Side-chain replacements in a minibinder against a Bacillaceae antibiotic biosynthesis monooxygenase

The starting design, a 64-residue minibinder, lay with its third helix against the target, an antibiotic biosynthesis monooxygenase from Bacillaceae.

Target: MITVLFEYKFEKKFLEDFKSRLKKSADPKFNSEPSNIGMNFMQREDEQNYYINLFIKYRSIEEYEERTRFERSQVEWNETWFSNDITHELLSVTIWKDFSPMS

Starting design: MRFEFDLDASVEELEEQLERASAAAEALMADPEKSAELEGVLLLPELQNARVNLKREIERRAAQ

Here is the predicted structure of the unmutated complex.
Amino acid sequence: MITVLFEYKFEKKFLEDFKSRLKKSADPKFNSEPSNIGMNFMQREDEQNYYINLFIKYRSIEEYEERTRFERSQVEWNETWFSNDITHELLSVTIWKDFSPMS
Amino acid sequence: MRFEFDLDASVEELEEQLERASAAAEALMADPEKSAELEGVLLLPELQNARVNLKREIERRAAQ
């Protein structure tokens, strides 16, 4: 099991834009295997910006990579997350594994 | 406000979690003030993700 962390930043005035992109990416047309097995957000802010950590769980790195290839093969997905009209910034994507030193 | 779910639970517990996630999503969508705030903007996708995962697991077990 792995967790992929997506870190986003955007000005507060663009909250509705970010909401719209989240809604578009949840469209059932993107529902295909392999899929994640969980998703959650954490947030912080300063005077001007929201900072969003999106944690997505997958069974394996291989499933994450296959899911990513499926998503990026979709024109509508790329327009939603990677077009020139996005108002957010993707700061980083990192892969995390469970740590269980004393099982 | 975070919704937590457990895919390793019994089918009965999966169905209860699905009912709670669905009710929470409907309540949130019916509350325009909460839906417009950052917390609500992030919570709705979490709830819908939980519903998709719970439905898929229930269906997977029914196919055994």
């Amino acid at each position: 099991m792995i967790t992929v962390l997506f870190e986003y930043k955007f000005e507060k005035k663009f909250l509705e834009d970010f909401k719209s992109r989240l809604k578009k990416s949840a469209d059932p047309k993107f529902n295909s295997e392999p899929s994640n097995i969980g998703m959650n957000f954490m947030q912080r802010e300063d005077e001007q910006n929201y900072y969003i950590n999106l944690f997505i769980k997958y069974r394996s790195i291989e499933e994450y990579e296959e899911r990513t290839r499926f998503e990026r093969s979709q024109v509508e997905w790329n327009e939603t997350w990677f077009s020139n009209d996005i108002t957010h910034e993707l700061l980083s994507v990192t892969i995390w594994k469970d740590f269980s030193p004393m099982s | 406000m975070r919704f937590e779910f457990d895919l390793d639970a019994s089918v009965e517990e999966l169905e209860e979690q699905l009912e709670r996630a669905s009710a929470a999503a409907e309540a949130l969508m019916a509350d325009p003030e909460k839906s417009a705030e950052l917390e609500g903007v992030l919570l709705l996708p979490e709830l819908q993700n939980a519903r998709v995962n719970l439905k898929r697991e229930i269906e997977r077990r029914a196919a055994q």

Early in that helix, binder Leu38, Val41, Leu42 and Pro45 covered a largely hydrophobic patch including target Leu15, Leu22, Phe41, Tyr50 and Ile52. Binder Glu46 hydrogen-bonded to the backbone of target Phe41, while binder Asn49, Asn53 and Arg56 met a polar target loop bearing Glu33, Ser35 and Asn36. All structures and outcomes described here were computed predictions, not laboratory measurements.

(1) The first mutant changed binder leucine 38 to threonine, asparagine 53 to histidine and arginine 56 to glycine, and was predicted to bind worse than the start, which remained the running best. It could not be placed reliably. Threonine offered less hydrophobic surface to target Leu15, Tyr50 and Ile52, and glycine could not keep the salt bridge to target Glu33, but no replacement could be blamed individually.

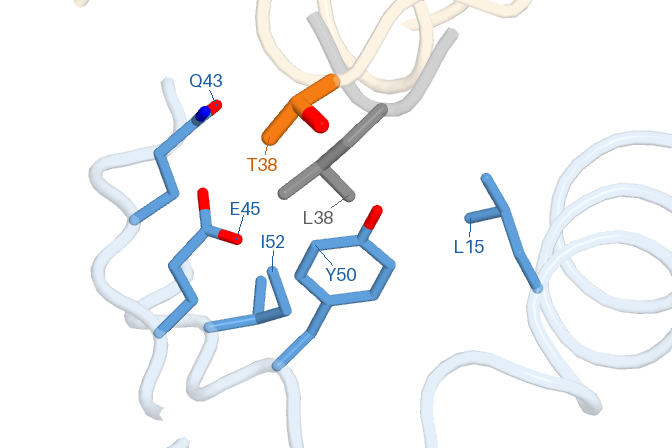
Leucine 38 to threonine, overlaid on the earlier pose, with the old side chain gray, the new one orange and target Leu15, Gln43, Tyr50 and Ile52 blue. Throughout, dashed lines are the polar contacts of just the one model drawn; the text goes by what most predictions agree on, which may be fewer bonds.

(2) Changing valine 41 to phenylalanine, asparagine 53 to glutamine and arginine 56 to alanine was expected to hurt greatly. No dependable binding arrangement emerged. Binder Val41 had rested against target Leu15 and Lys19, where a ring may have been too bulky, and the other replacements may have disturbed hydrogen bonds to the polar loop.

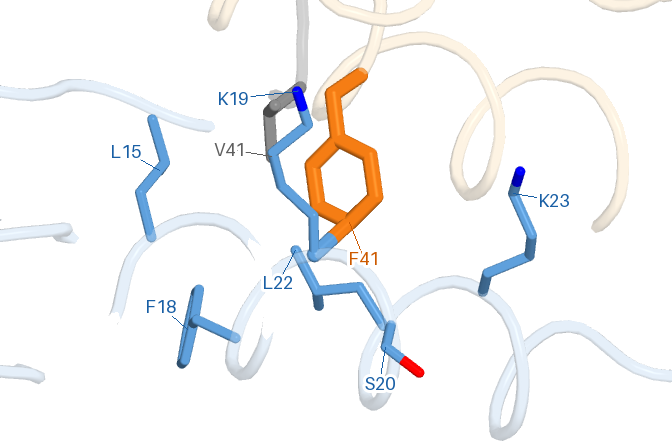
Valine 41 to phenylalanine, beside target Leu15, Lys19, Leu22 and Lys23.

(3) A mutant combining arginine 2 to glutamine, valine 41 to methionine and asparagine 53 to histidine was predicted to bind far worse than the start. Its position was uncertain. Binder Arg2 had touched target Asn40, and binder Asn53 had hydrogen-bonded to target Asn36, a pairing of amides that histidine might not reproduce.

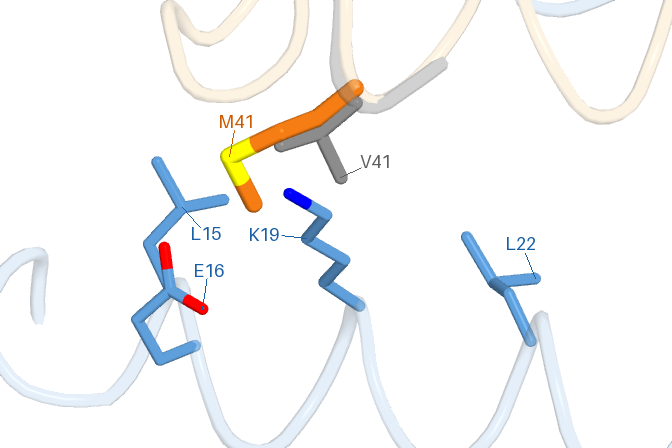
Valine 41 to methionine, overlaid on the earlier pose near target Leu15, Lys19 and Leu22.

(4) Leucine 38 to aspartate, valine 41 to lysine and glutamate 46 to alanine were together expected to hurt severely. Although the modelled complex was unreliable, the chemistry suggested two costs: charges now faced the hydrophobic patch, and alanine's side chain could not accept a hydrogen bond from the backbone of target Phe41.

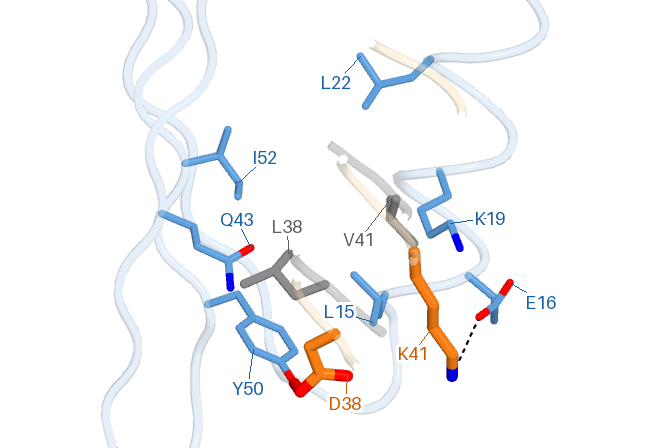
Leucine 38 to aspartate and valine 41 to lysine, with target Leu15, Lys19, Tyr50 and Ile52.

(5) With phenylalanine 5 to valine, valine 11 to threonine and proline 45 to valine, the design was predicted to bind far better and became the running best. Binder Val45 sat against target Leu22 and Phe41, as proline had, while binder Val5 and Thr11 made no persistent contact. Binder Val41 exchanged target Leu15 for Leu22 and Lys23, and the backbone hydrogen bond to target Lys19 passed from binder Ser35 to Ala36. Proline lacks the amide hydrogen that a helix uses, so its removal may have let the third helix settle better, though that replacement was not tested alone.

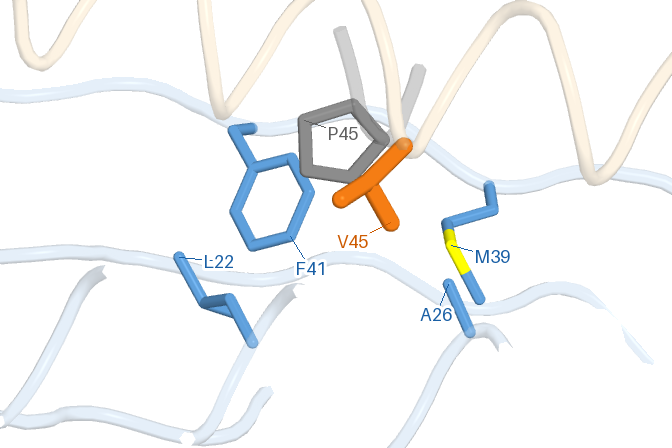
Proline 45 to valine, facing target Leu22, Ala26, Met39 and Phe41.

(6) Arginine 2 to lysine, valine 45 to threonine and glutamate 46 to lysine gave a mutant predicted to bind much worse than the new running best. Binder positions 2 and 46 both lost hydrogen bonds to the backbone of target Phe41, with Lys46 bonding to target Asn40 instead. Binder Thr45 lost target Leu22, and binder Val41 lost target Leu22 and Lys23. Contacts gained elsewhere apparently did not make up for these losses.

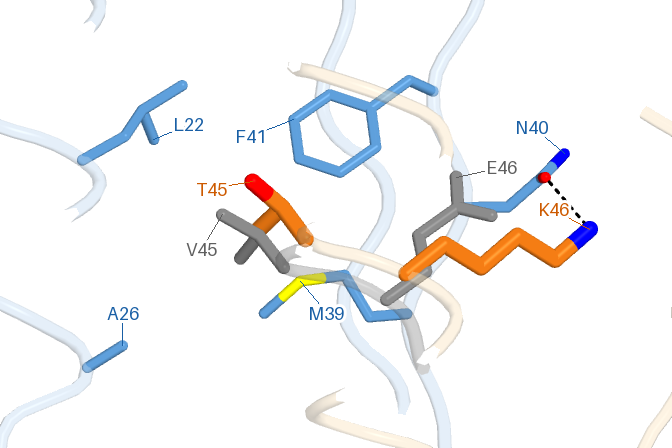
Glutamate 46 to lysine and valine 45 to threonine, with target Leu22, Asn40 and Phe41.

(7) Changing arginine 2 to methionine, valine 45 to phenylalanine and arginine 56 to tyrosine was expected to hurt badly. Binder Phe45 kept valine's partners and also reached target Ala26 and Met39, so touching more residues was no guarantee of improvement. Binder Tyr56 gave up the salt bridge to target Glu33 and the hydrogen bond to Ser35, and binder Met2 lost the bond to target Phe41. These polar losses, or crowding by the phenylalanine ring, could have been responsible.

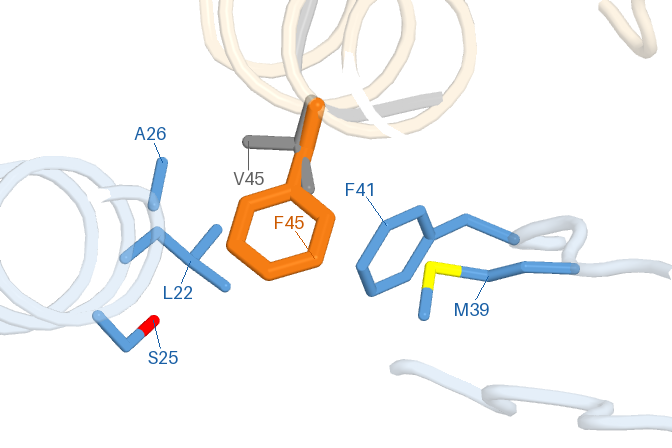
Valine 45 to phenylalanine, among target Leu22, Ala26, Met39 and Phe41.

(8) The mutant carrying leucine 38 to methionine, glutamate 46 to aspartate and asparagine 49 to valine was predicted to bind far worse. It had no well-defined placement. The shorter aspartate may have fallen short of the backbone of target Phe41, and valine lacked the amide with which binder Asn49 had bonded to target Asn36.

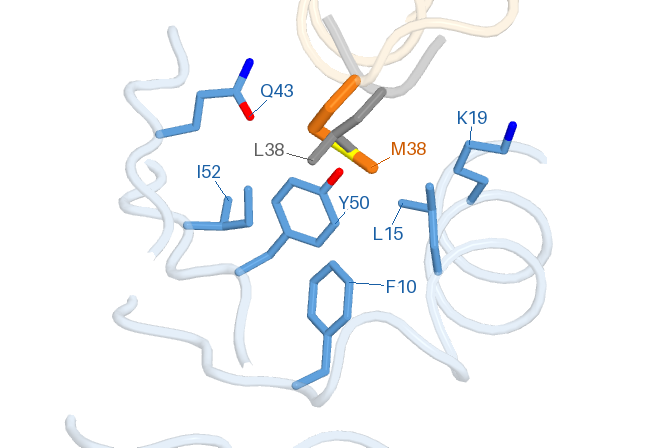
Leucine 38 to methionine, overlaid on the earlier pose near target Leu15, Tyr50 and Ile52.

(9) Together, glutamate 37 to phenylalanine, glutamate 39 to lysine and arginine 56 to glutamine were expected to hurt greatly. The two binder glutamates had only grazed target Lys19 and Gln43, respectively, whereas binder Arg56 had paired its charge with target Glu33. Losing that pairing was one plausible cause, but the structure was too uncertain to tell.

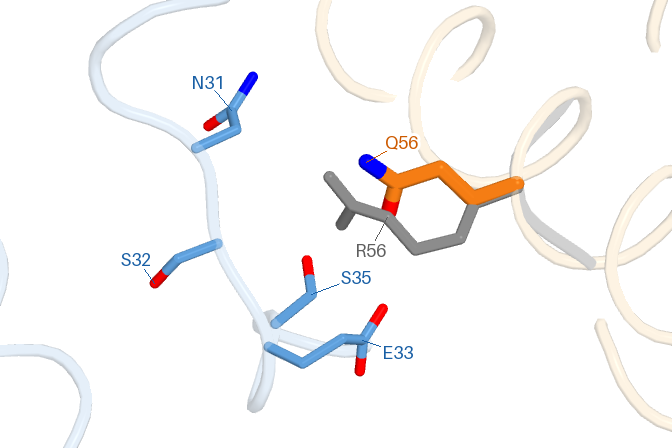
Arginine 56 to glutamine, overlaid on the earlier pose near target Asn31, Glu33 and Ser35.

(10) On its own, asparagine 53 to arginine was expected to hurt severely. Binder Asn53 had hydrogen-bonded to target Ser35 and to both the side chain and backbone of Asn36, and the mutant no longer docked convincingly. This part of the loop seemed to suit a short, neutral amide better than a long, charged side chain.

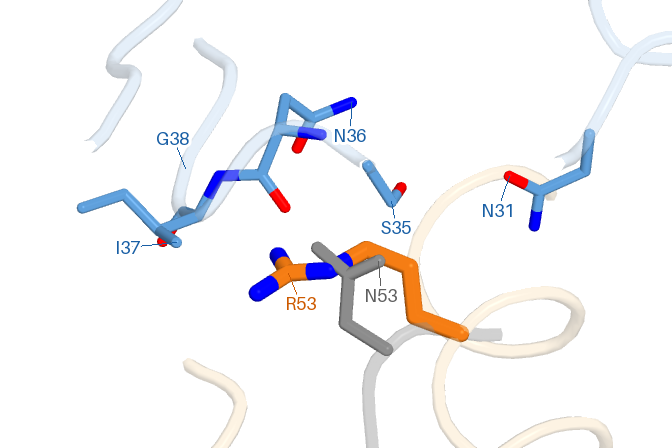
Asparagine 53 to arginine, beside target Ser35, Asn36 and Ile37.

(11) After the single replacement of valine 45 to glutamine, the design was predicted to bind far worse. No trustworthy pose was found. Valine had nestled against target Leu22 and Phe41, where a polar amide would probably shed water without finding hydrogen-bond partners in return.

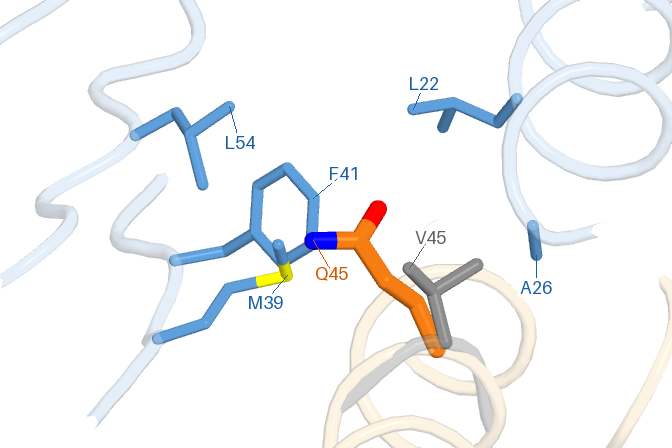
Valine 45 to glutamine, overlaid on the earlier pose near target Leu22, Met39 and Phe41.

(12) Glutamate 37 to valine, glutamate 46 to arginine and asparagine 49 to histidine produced a mutant predicted to bind much worse. Its contacts could not be assigned with confidence. Arginine, a hydrogen-bond donor, was an unlikely substitute for glutamate at the backbone of target Phe41, and histidine may have fitted poorly against target Asn36 and Met39.

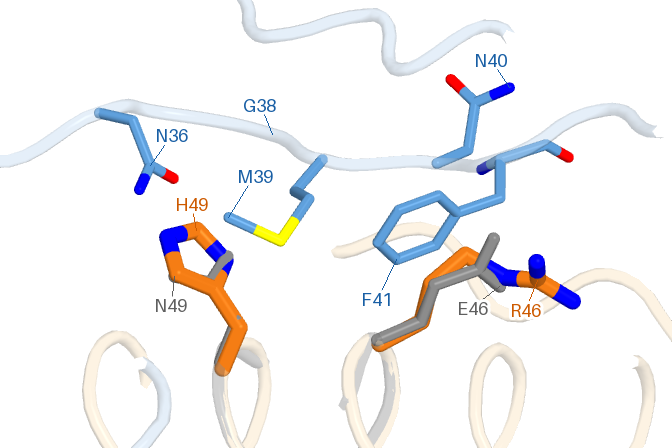
Asparagine 49 to histidine and glutamate 46 to arginine, overlaid on the earlier pose near target Asn36, Met39 and Phe41.

(13) The combination of leucine 7 to valine, leucine 42 to glutamate and glutamate 46 to arginine was expected to hurt badly. Binder Leu7 had leaned on target Ile37, and binder Leu42 on target Phe41 and Gln43. The mutant's placement was unresolved, but a carboxylate beside the aromatic ring may have compounded the charge reversal at binder position 46.

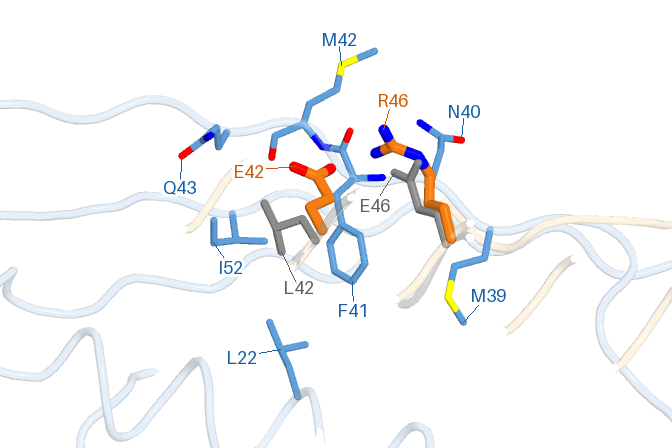
Glutamate 46 to arginine and leucine 42 to glutamate, overlaid on the earlier pose near target Asn40, Phe41 and Gln43.

(14) Arginine 2 to asparagine, alanine 36 to glycine and valine 52 to glycine were together expected to help, and this mutant became the running best. The replaced residues' own contacts did not explain the gain: binder Asn2 had no lasting partner, Gly36 kept the backbone bond to target Lys19, and binder Gly52 still only brushed target Asn31. Elsewhere, binder Leu42 reached target Ile52, and binder Arg56 and the backbone of Gln48 gained hydrogen bonds to target Asn31, perhaps because the helix could approach the loop more closely.

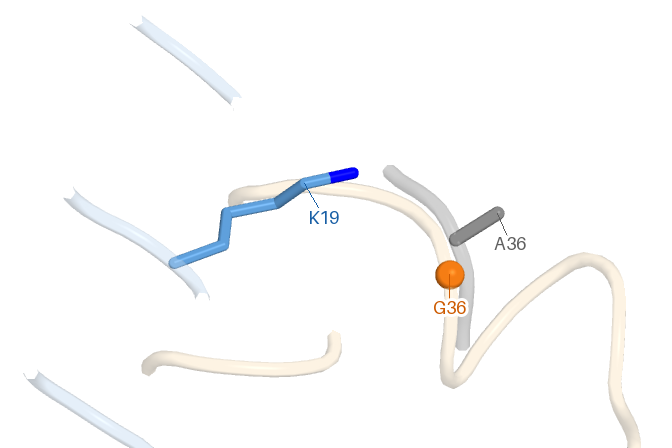
Alanine 36 to glycine, next to target Lys19.

(15) With glycine 36 to alanine, glutamate 46 to aspartate and arginine 56 to tyrosine, the mutant was predicted to bind far worse than the running best. Binder Ala36 preserved the bond to target Lys19, making it the least likely cause. Binder Asp46 merely skimmed target Met39 and Phe41, without the backbone hydrogen bond, and binder Tyr56 lay against target Ser32 and Glu33, without arginine's bonds to Asn31. Binder Leu42 and Gln48 also lost contacts, suggesting a general loosening.

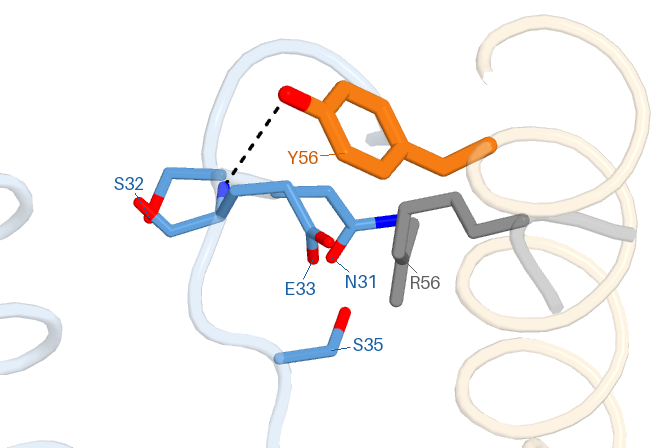
Arginine 56 to tyrosine, alongside target Asn31, Ser32, Glu33 and Ser35.

(16) Glutamate 4 to phenylalanine, made alone, was expected to help and was kept. In the binder's N-terminal loop, Glu4 had formed a salt bridge with target Lys57. Phe4 still touched that lysine and also spread across target Gly38, Met39 and Asn40. A flat ring can lie close to a strand at a glycine, and this broader packing apparently outweighed the lost charge pair.

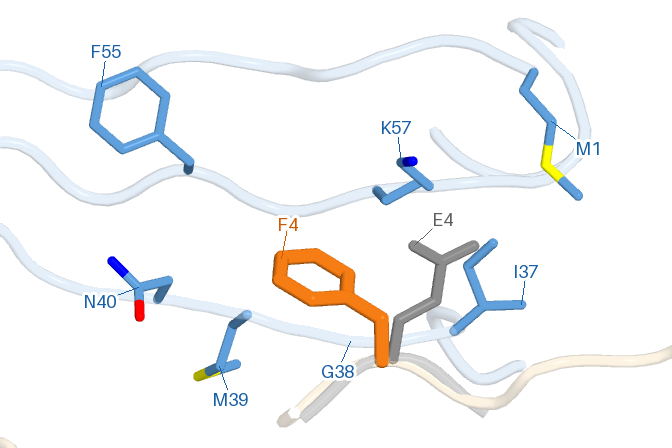
Glutamate 4 to phenylalanine, with target Gly38, Met39, Asn40 and Lys57.

Mutant 16, which also carried the replacements of mutants 5 and 14, was the best overall. It had a confidently modelled interface and was predicted to bind far better than the start.

Final design: MNFFVDLDASTEELEEQLERASAAAEALMADPEKSGELEGVLLLVELQNARGNLKREIERRAAQ

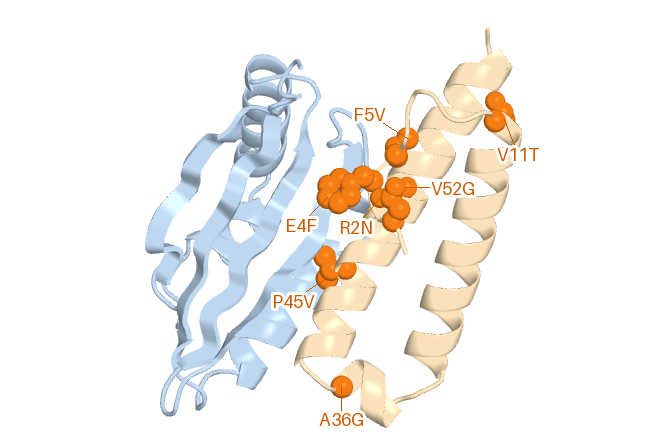
The final complex, with the target pale blue, the binder pale orange and side chains that differ from the start as orange spheres.

Against this target, the predictions favored a helix presenting aliphatic side chains (binder Leu38, Val41, Leu42 and Val45) to the patch around target Leu15, Leu22 and Phe41. They also favored an aromatic ring at binder position 4, over the strand at target Gly38. Polar contacts carried the rest: binder Glu46 to the backbone of target Phe41, the short amides of binder Asn49 and Asn53 to target Asn36, and binder Arg56 to the loop around target Asn31. The clearest things to avoid, each tested alone, were glutamine at binder position 45 and arginine at 53. Combined replacements argued more tentatively against proline at 45, charges on the hydrophobic face, a shorter or positive side chain at 46, and removal of Arg56.